# Nanobody variants against a Halobacteriales UspA protein

The target was a nucleotide-binding universal stress protein of the UspA family, from Halobacteriales.

Target sequence: MTERVLLPLDGNDHGRRAYEHAAQLFPEATFVLLHVINPSDASVPVDGAMSSFPEGWYDQQQDRAEQVFEGIEERAAADDIETTQVVELGKPTRKILDTAEAENVDHIVMSTHGRQGVSRLLLGSTAETVVRCSSVPVTIAP

Starting nanobody (VHH), numbered sequentially like the target: QVQLVETGGGLVQPGGSLRLSCTASGFSPVFFKWTWYRQAPGKQRELVAVINTLIGQTNYTDSVRGRFTISRDNTKNMVYLQMNSLKPEDTAVYYCNVKSTESWGQGTQVTVSS

The predicted pose of the binder on its target:
């Protein structure tokens, strides 16, 4: 049975570090690459209607998801790691946990917000909630 | 690179039915908006049906509403266009798309003729 590792990705250095860490720990696993689109970041109320986004918005989110996955997919191909892509619309914590169940993952690997100068590692609210609520092991990559 | 493959076209009599399939490769099922278009000879490509898979909404151009149904296979990276009560004016090459831009498949020919 091949292990399945969930990697939530946002297209920044955090995702790349999480990938590198997961590839070292689980070189034989299948990586489930998840990008969560948070509509709160893009939502603009219009006269009481909450259901419409500009028509080009979905194209932009599709382009963003492609960019988020592309760098990781190139690295995974070089490392001979099998990947599966998932994109969800909603709150990051909810969709990370839901995807872990739906994809039958064995492990979640996330990153911190990284270092700020010489300051300590910062654990974001999403990673903190996932660690607290996950039914599978969660690794936080520095 | 998204690759799109349309299948299921053919020759059918008026009133008949066809089911088109569209498979997208190069990405897993991350595609949010799937669109069917058609293009008759000498005419502009026109919208036929849209499904937004993130929110589960469908829309259709007026000339096909009630006759065509767009749907997605939940376990596969593909969408369908069920076409019922076909008319000669539905004759066209049918294309699917997962973006509003540049990547097109070869399309699949639908011919409605007695």
């Amino acid at each position: 049975m091949t292990e399945r590792v969930l990697l939530p990705l946002d297209g920044n250095d955090h995702g790349r570090r999480a990938y590198e860490h997961a590839a070292q720990l689980f070189p034989e696993a299948t990586f489930v690459l998840l990008h969560v689109i948070n509509p709160s970041d893009a939502s603009v109320p219009v006269d009481g209607a909450m259901s419409s986004f500009p028509e080009g918005w979905y194209d932009q989110q599709q382009d963003r998801a492609e960019q988020v996955f592309e760098g990781i997919e190139e690295r995974a191909a070089a490392d001979d790691i099998e990947t599966t892509q998932v994109v969800e619309l909603g709150k990051p914590t909810r969709k990370i946990l839901d995807t872990a169940e739906a994809e039958n993952v064995d492990h979640i690997v996330m990153s911190t917000h990284g270092r700020q100068g010489v300051s300590r590692l910062l654990l974001g609210s999403t990673a903190e909630t996932v660690v607290r609520c996950s039914s599978v092991p969660v690794t936080i990559a520095p | 690179q998204v690759q799109l493959v349309e299948t299921g076209g053919g020759l059918v009599q008026p009133g008949g039915s066809l089911r088109l399939s569209c498979t997208a490769s190069g990405f897993s099922p991350v595609f949010f908006k799937w669109t069917w278009y058609r293009q008759a000879p000498g005419k502009q490509r026109e919208l036929v049906a849209v499904i937004n898979t993130l929110i589960g909404q469908t829309n259709y151009t007026d000339s096909v509403r009630g006759r065509f149904t767009i749907s997605r296979d939940n376990t596969k990276n593909m969408v369908y266009l069920q076409m019922n009560s076909l008319k000669p004016e539905d004759t066209a090459v049918y294309y699917c798309n997962v973006k509003s831009t540049e990547s097109w498949g070869q399309g699949t020919q639908v011919t409605v003729s007695s």

All structures and binding changes were predicted computationally, and none was confirmed by measurement.

## 1. K99R

The binder's Lys99, in CDR3, had no assignable contacts because the starting design could not be placed reliably. Predicted binding after K99R was about the same, so the start remained the parent sequence, the best design so far. Arg99 lay against the target's Gln62 and formed salt bridges with Asp63 and Glu66, without evident benefit.

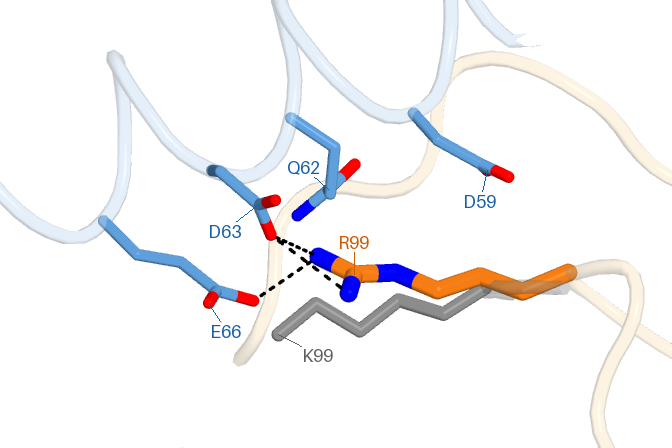
K99R beside target Asp59, Gln62, Asp63 and Glu66, with the old side chain gray, the new one orange and target residues blue. Here and below, any dashes link polar atoms that lie close in one sampled model; only those that persist from model to model count as bonds in the text.

## 2. F32P, K33R, Q57E, S100K

These swaps spanned all three CDRs, at positions without established contacts. Modelled binding under them was impaired, and they were dropped. The variant's placement was also uncertain, leaving the loss unexplained.

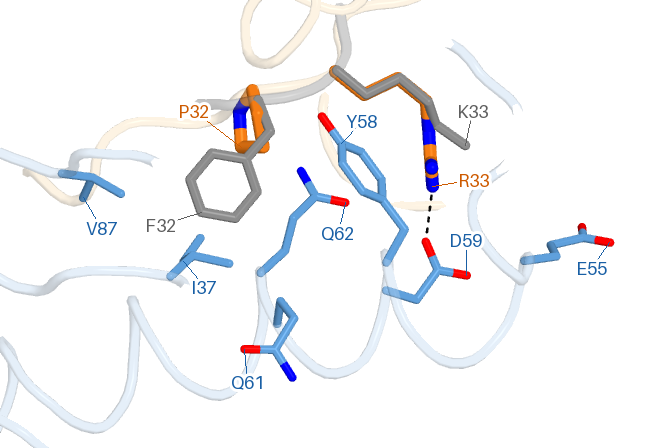
F32P and K33R near target Tyr58, Asp59, Gln62 and Val87.

## 3. P29F

Pro29, in CDR1, likewise had no known partner. With P29F, the binder was predicted to hold the target more tightly, and the swap was kept. Phe29 rested on the target's helical Glu66, Phe69 and Glu70. Its ring probably anchored the loop by covering Phe69 and the glutamates' nonpolar stems.

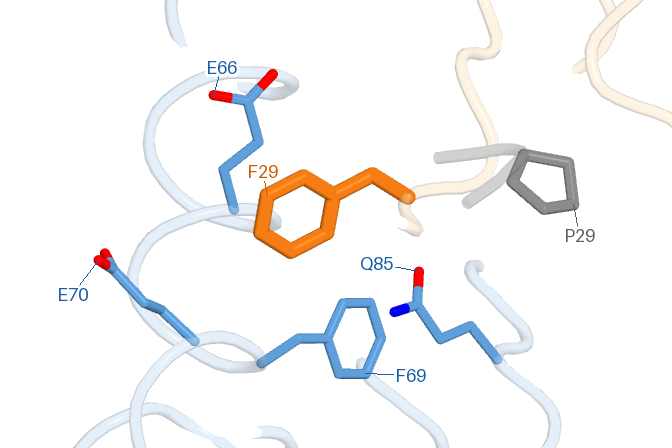
P29F near target Glu66, Phe69 and Glu70, with the old binder laid onto the new pose.

## 4. F27D, S28G, V30P, F31Y

In CDR1, Phe27 grazed the target's Glu70 and Phe31 met Gln62. The backbones of Ser28 and Val30 hydrogen-bonded to target Gln85, which Val30 also leaned on. Carrying these swaps, the binder was expected to be weaker than the parent sequence. It was set aside, with no dependable placement. Proline may have disrupted the backbone bonding, though no swap was isolated.

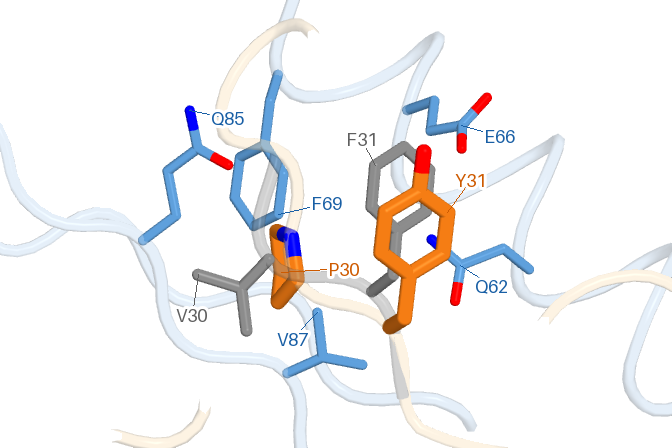
V30P and F31Y near target Gln62, Glu66 and Gln85.

## 5. L54I

Leu54, in CDR2, touched the target's Tyr58, Val87 and Glu88. Computed binding after L54I was weaker, so leucine stayed. The model no longer settled on an orientation. Both residues are hydrophobic, so branching nearer the backbone perhaps fitted poorly among this parent sequence's neighbouring side chains.

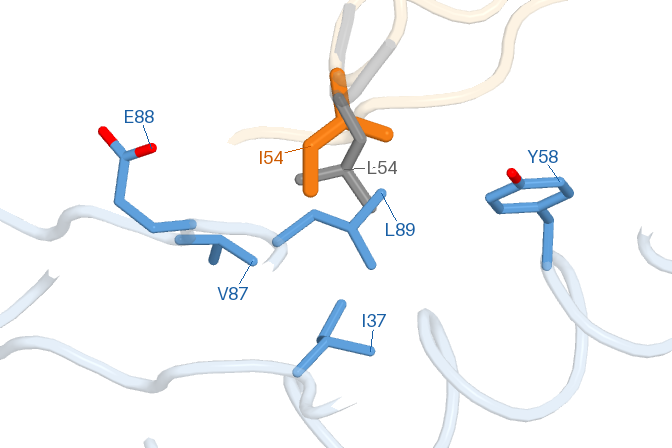
L54I near target Tyr58, Val87 and Glu88.

## 6. I55Y

The adjacent Ile55 lay against the target's Tyr58. Predicted binding under I55Y was severely impaired, and the swap was discarded. No reliable complex emerged; the larger, more polar ring may not have suited a site occupied by a compact hydrocarbon side chain.

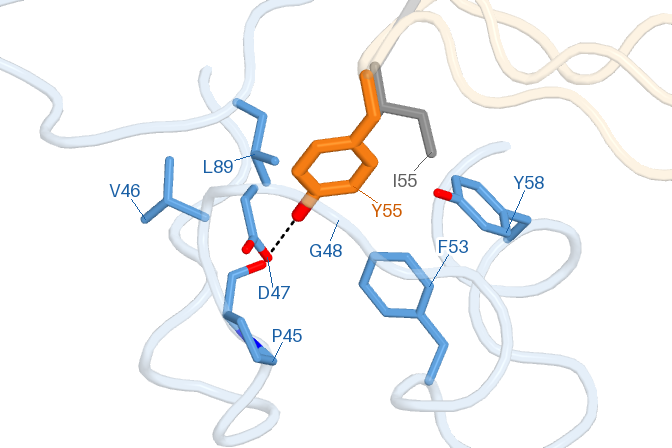
I55Y near target Phe53, Tyr58 and Leu89.

## 7. V30F, K33R, S100K

Val30 met the target's Gln85, while Lys33 formed a salt bridge and Ser100 a hydrogen bond with target Asp59. With these swaps, the modelled binder appeared to bind about as tightly, and the parent sequence stood.

Phe30 touched target Val87 and made backbone hydrogen bonds to Gln62 and Gln85. Arg33 paired with target Glu55 and lay on Tyr58. However, Lys100 found no lasting partner and Phe31 left target Gln62, so gains and losses may have cancelled.

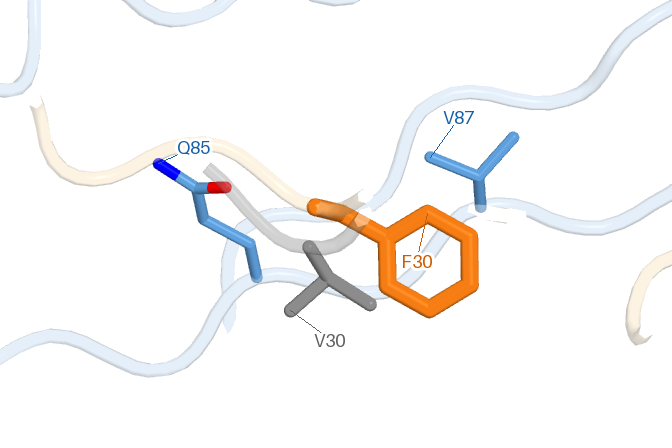
V30F near target Gln85 and Val87.

## 8. K99Y

Lys99 formed salt bridges with the target's Asp63 and Glu66. Carrying K99Y, the binder was predicted to be weaker than the parent sequence, which was retained. The variant could not be placed with confidence. Since arginine had been tolerated earlier, this acidic stretch of helix probably favored a positive charge.

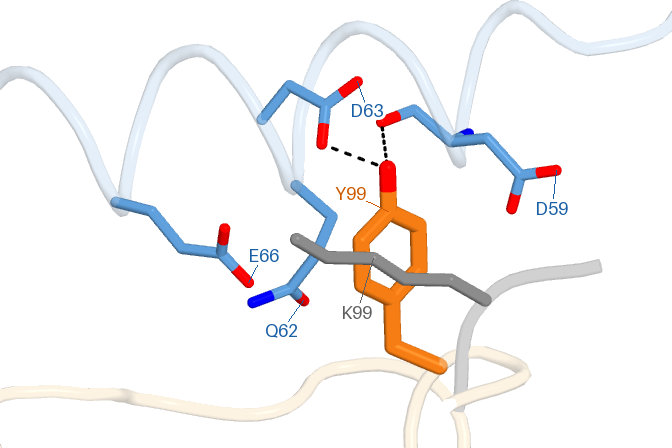
K99Y near target Asp63 and Glu66.

## 9. F29A, F32I, K33R, K99R

Phe29 covered the target's Glu66, Phe69 and Glu70. Phe32 sat among target Tyr58, Gln61, Gln62 and Val87, with a backbone hydrogen bond to Gln62, and both lysines made salt bridges. Expected binding after these swaps was weaker, and none was kept. The orientation became uncertain. Losing the Phe29 ring was a plausible cause, given its earlier benefit, but was not tested separately here.

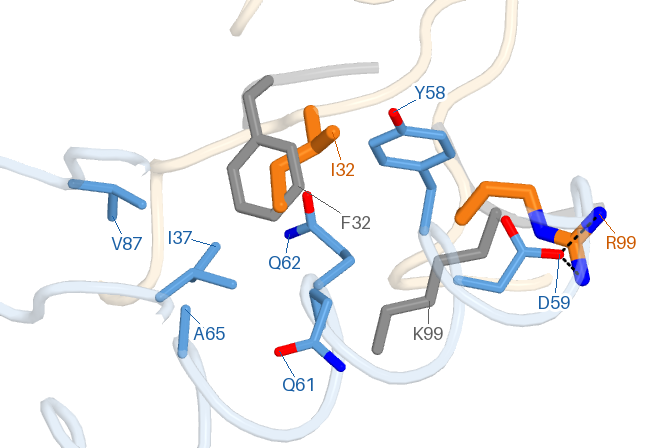
F32I and K99R near target Tyr58, Gln62, Asp63 and Val87.

## 10. I55P

Ile55 still contacted the target's Tyr58. Computed binding under I55P was badly impaired, so isoleucine remained. The variant had no clear placement, and proline may have distorted CDR2. Together with the tyrosine result, this suggested a need for isoleucine's particular size and shape.

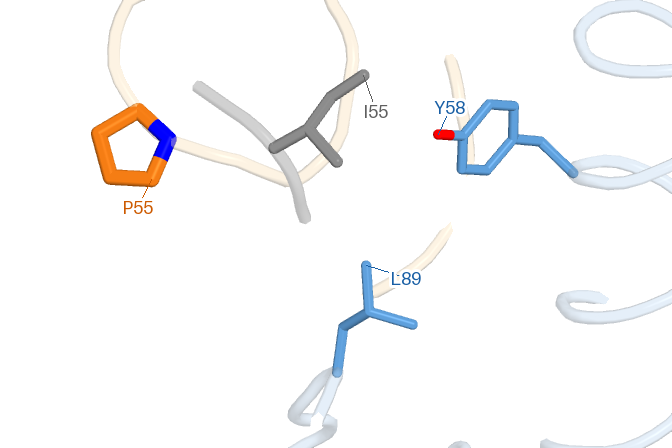
I55P near target Tyr58 and Leu89, with the variant laid onto the earlier design's pose.

## 11. F32P

Phe32 bridged the target's helix, at Tyr58, Gln61 and Gln62, and its strand residue Val87. With F32P, the binder was predicted to bind far less tightly, and the swap was rejected. No trustworthy complex remained. Proline has little reach and no amide hydrogen, so it probably compromised both the packing and the backbone bond to Gln62.

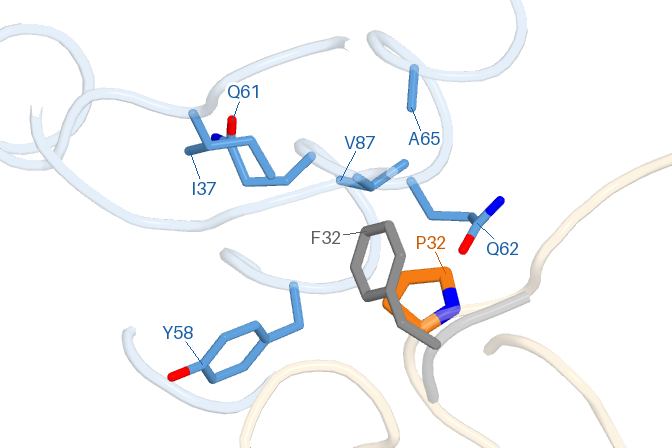
F32P near target Tyr58, Gln61, Gln62 and Val87, with the variant laid onto the earlier design's pose.

## 12. L54F

Leu54 occupied the space by the target's Tyr58, Val87 and Glu88. Carrying L54F, the binder was probably weaker than the parent sequence, according to the model, and was not pursued. Its position was unresolved. As with isoleucine, hydrophobicity alone seemed insufficient; the rigid ring may have been too bulky.

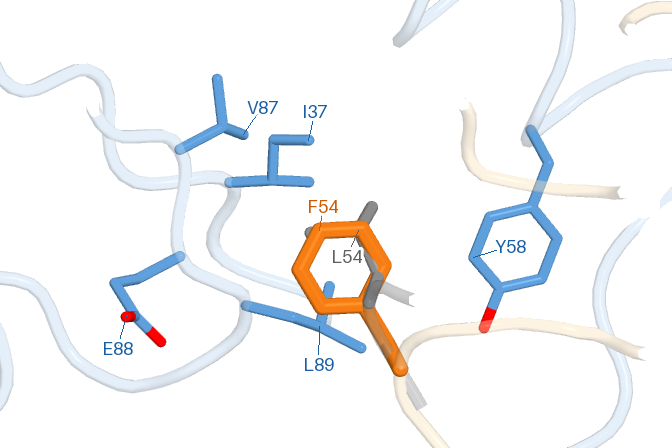
L54F near target Tyr58, Val87 and Glu88.

## 13. V30T

Val30 touched the target's Gln85 and hydrogen-bonded to it through the backbone. Predicted binding after V30T was stronger, and this became the parent sequence.

Thr30 made backbone hydrogen bonds to target Gln62 and Gln85. Elsewhere, Lys33 gained target Tyr58 as Ile55 lost it, Leu54 reached target Ile37, and Ser100 added a backbone bond to target Asp59. Phe30 had made the same backbone bonds in a neutral variant, so threonine's advantage may have been a valine-like shape with a hydroxyl suited to polar surroundings.

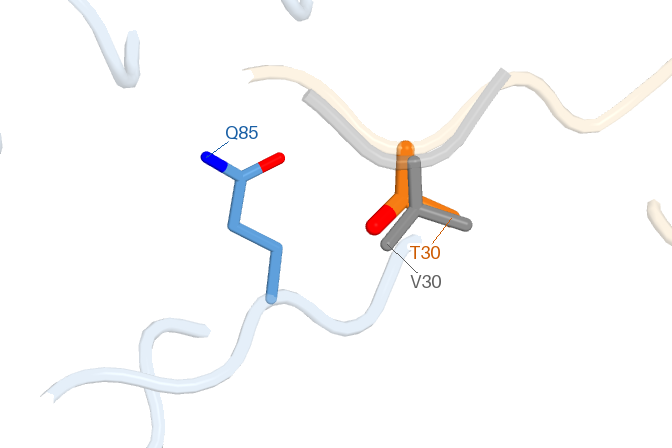
V30T beside target Gln85.

## 14. F29H, F31Q, F32L, K33F

These swaps replaced CDR1's contacts with the target helix: Phe29 around Phe69, Phe31 on Gln62, Phe32 between Tyr58 and Gln62, and Lys33 on Tyr58. Modelled binding under them was greatly impaired, and all were dropped. The binder could no longer be positioned reliably. Added polarity at 29 or lost charge at 33 could have contributed, but the effects were inseparable.

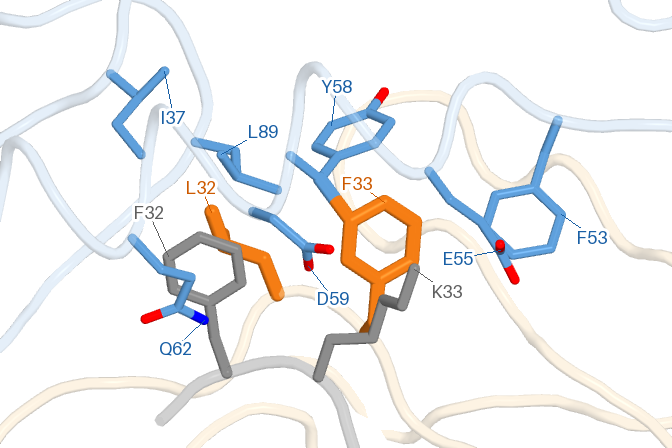
F32L and K33F near target Tyr58, Asp59 and Gln62.

## 15. F32I, N52I, L54I

Phe32 spanned the target's helix and Val87, Asn52 touched target Tyr58, and Leu54 met target Ile37, Tyr58 and Val87 through Leu89. With these swaps, the binder was predicted to bind more tightly, and all were carried forward.

Ile32 preserved phenylalanine's contacts. Ile52 added target Val46 and Phe53, while Ile54 narrowed to Val87 and Leu89. Thr30 bonded to the backbone of target Gln85 and Lys33 regained its Asp59 salt bridge, although Glu102 approached the similarly charged target Glu66. Hydrophobic burial at 52 was a plausible but unisolated benefit. L54I had hurt alone, so its effect apparently depended on context or was outweighed.

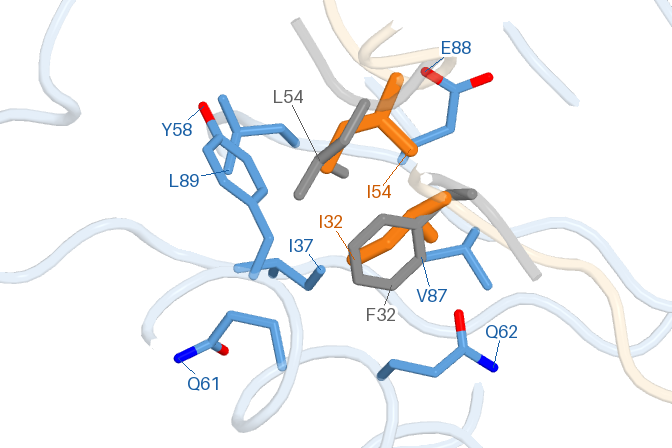
F32I and L54I near target Tyr58, Gln62, Val87 and Leu89.

## 16. F31A, K33E, I52E

Phe31 touched the target's Gln62, Lys33 paired with Asp59 and lay on Phe53 and Tyr58, and Ile52 met Val46, Phe53 and Tyr58. Carrying these swaps, the binder was expected to be much weaker than the parent sequence, which stood. No credible placement survived. Glu33 might have repelled target Asp59, and Glu52 would have brought charge into a hydrophobic patch.

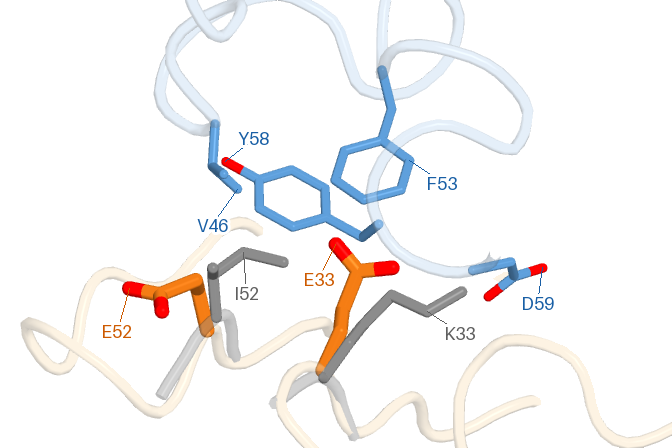
K33E and I52E near target Val46, Phe53, Tyr58 and Asp59, with the variant laid onto the earlier design's pose.

## 17. S28Y, G56D, N59I, T101S

Ser28 made a backbone hydrogen bond to the target's Gln85. Asn59, in CDR2, touched target Val46 and Met50 and bonded to the Gly48 backbone. Gly56 and Thr101 had no persistent partners. Computed binding after these swaps was stronger, and all were kept.

Ile59 settled against target Pro45, Gly48, Ala49, Met50 and Phe53. Ile52 and Gln57 both reached target Pro45, while Phe31 left Gln62. Tyr28 kept the backbone bond, and Asp56 and Ser101 remained unengaged. Fuller coverage of the hydrophobic target loop was the likeliest explanation, although N59I was never tested alone.

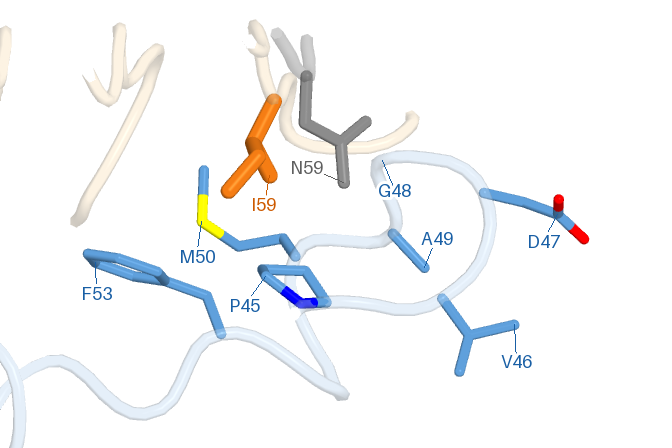
N59I near target Pro45, Gly48, Ala49, Met50 and Phe53.

## 18. T30R

Thr30 hydrogen-bonded to the target's Gln62 and Gln85. Predicted binding under T30R was essentially preserved, so threonine stayed. Arg30 kept those bonds and added packing against target Gln85 and Val87. Lys99 stopped leaning on target Gln62, and Glu102 moved away from target Glu66. The retained bonding apparently mattered more than extra bulk.

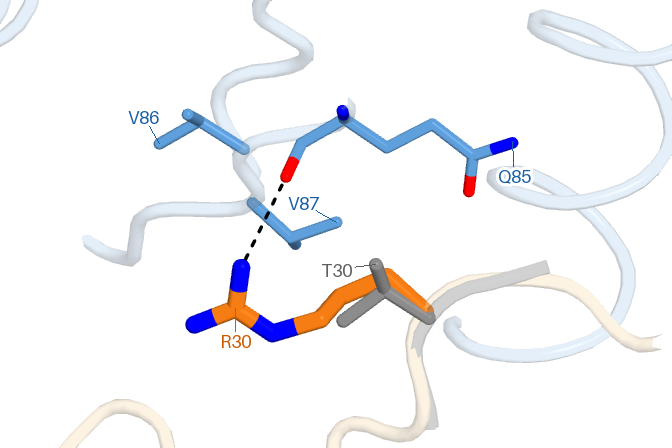
T30R near target Gln85, Val86 and Val87.

## What the predictions favor

The best design was variant 17, with a confidently modelled interface and far stronger predicted binding than the start.

Final sequence: QVQLVETGGGLVQPGGSLRLSCTASGFYFTFIKWTWYRQAPGKQRELVAVIITIIDQTIYTDSVRGRFTISRDNTKNMVYLQMNSLKPEDTAVYYCNVKSSESWGQGTQVTVSS

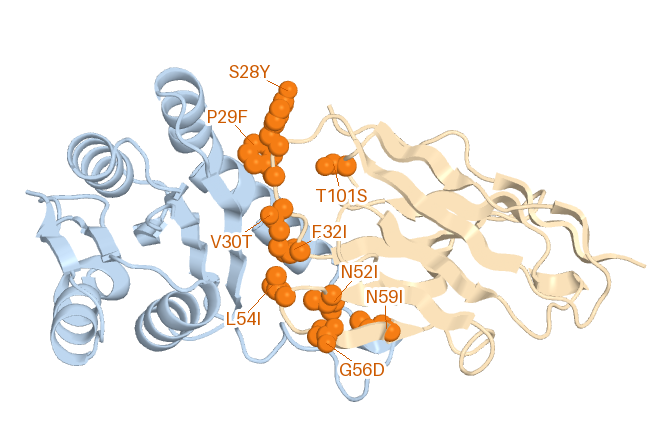
The final complex, with the target pale blue, the binder pale orange and side chains that differ from the start as orange spheres.

In CDR1, the predictions favored phenylalanine at 29 over the target's Phe69, the clearest isolated gain in packing. Position 30 favored threonine or arginine, with its backbone free to bond to target Gln62 and Gln85. Position 32 took a sizeable hydrophobic residue, phenylalanine or isoleucine, between target Tyr58 and Val87.

In CDR2, they favored aliphatic side chains. Ile52 and Ile59 covered the target loop around Pro45, Met50 and Phe53, though both arrived with other swaps. Ile54 met target Val87 and Leu89, and Ile55 met Val44 and Leu89. The framework contributed Leu47 against target Met50 and a hydrogen bond from Tyr37 to target Glu55.

The acidic helix called for positive charge at binder positions 33 and 99, facing target Asp59, Asp63 and Glu66, with Ser100 hydrogen-bonding to Asp59. The predictions argued against proline at 32 or 55, aromatic rings at 54 or 55, and tyrosine at 99. Less directly, they also disfavored proline at 30 and acidic residues at 33 or 52.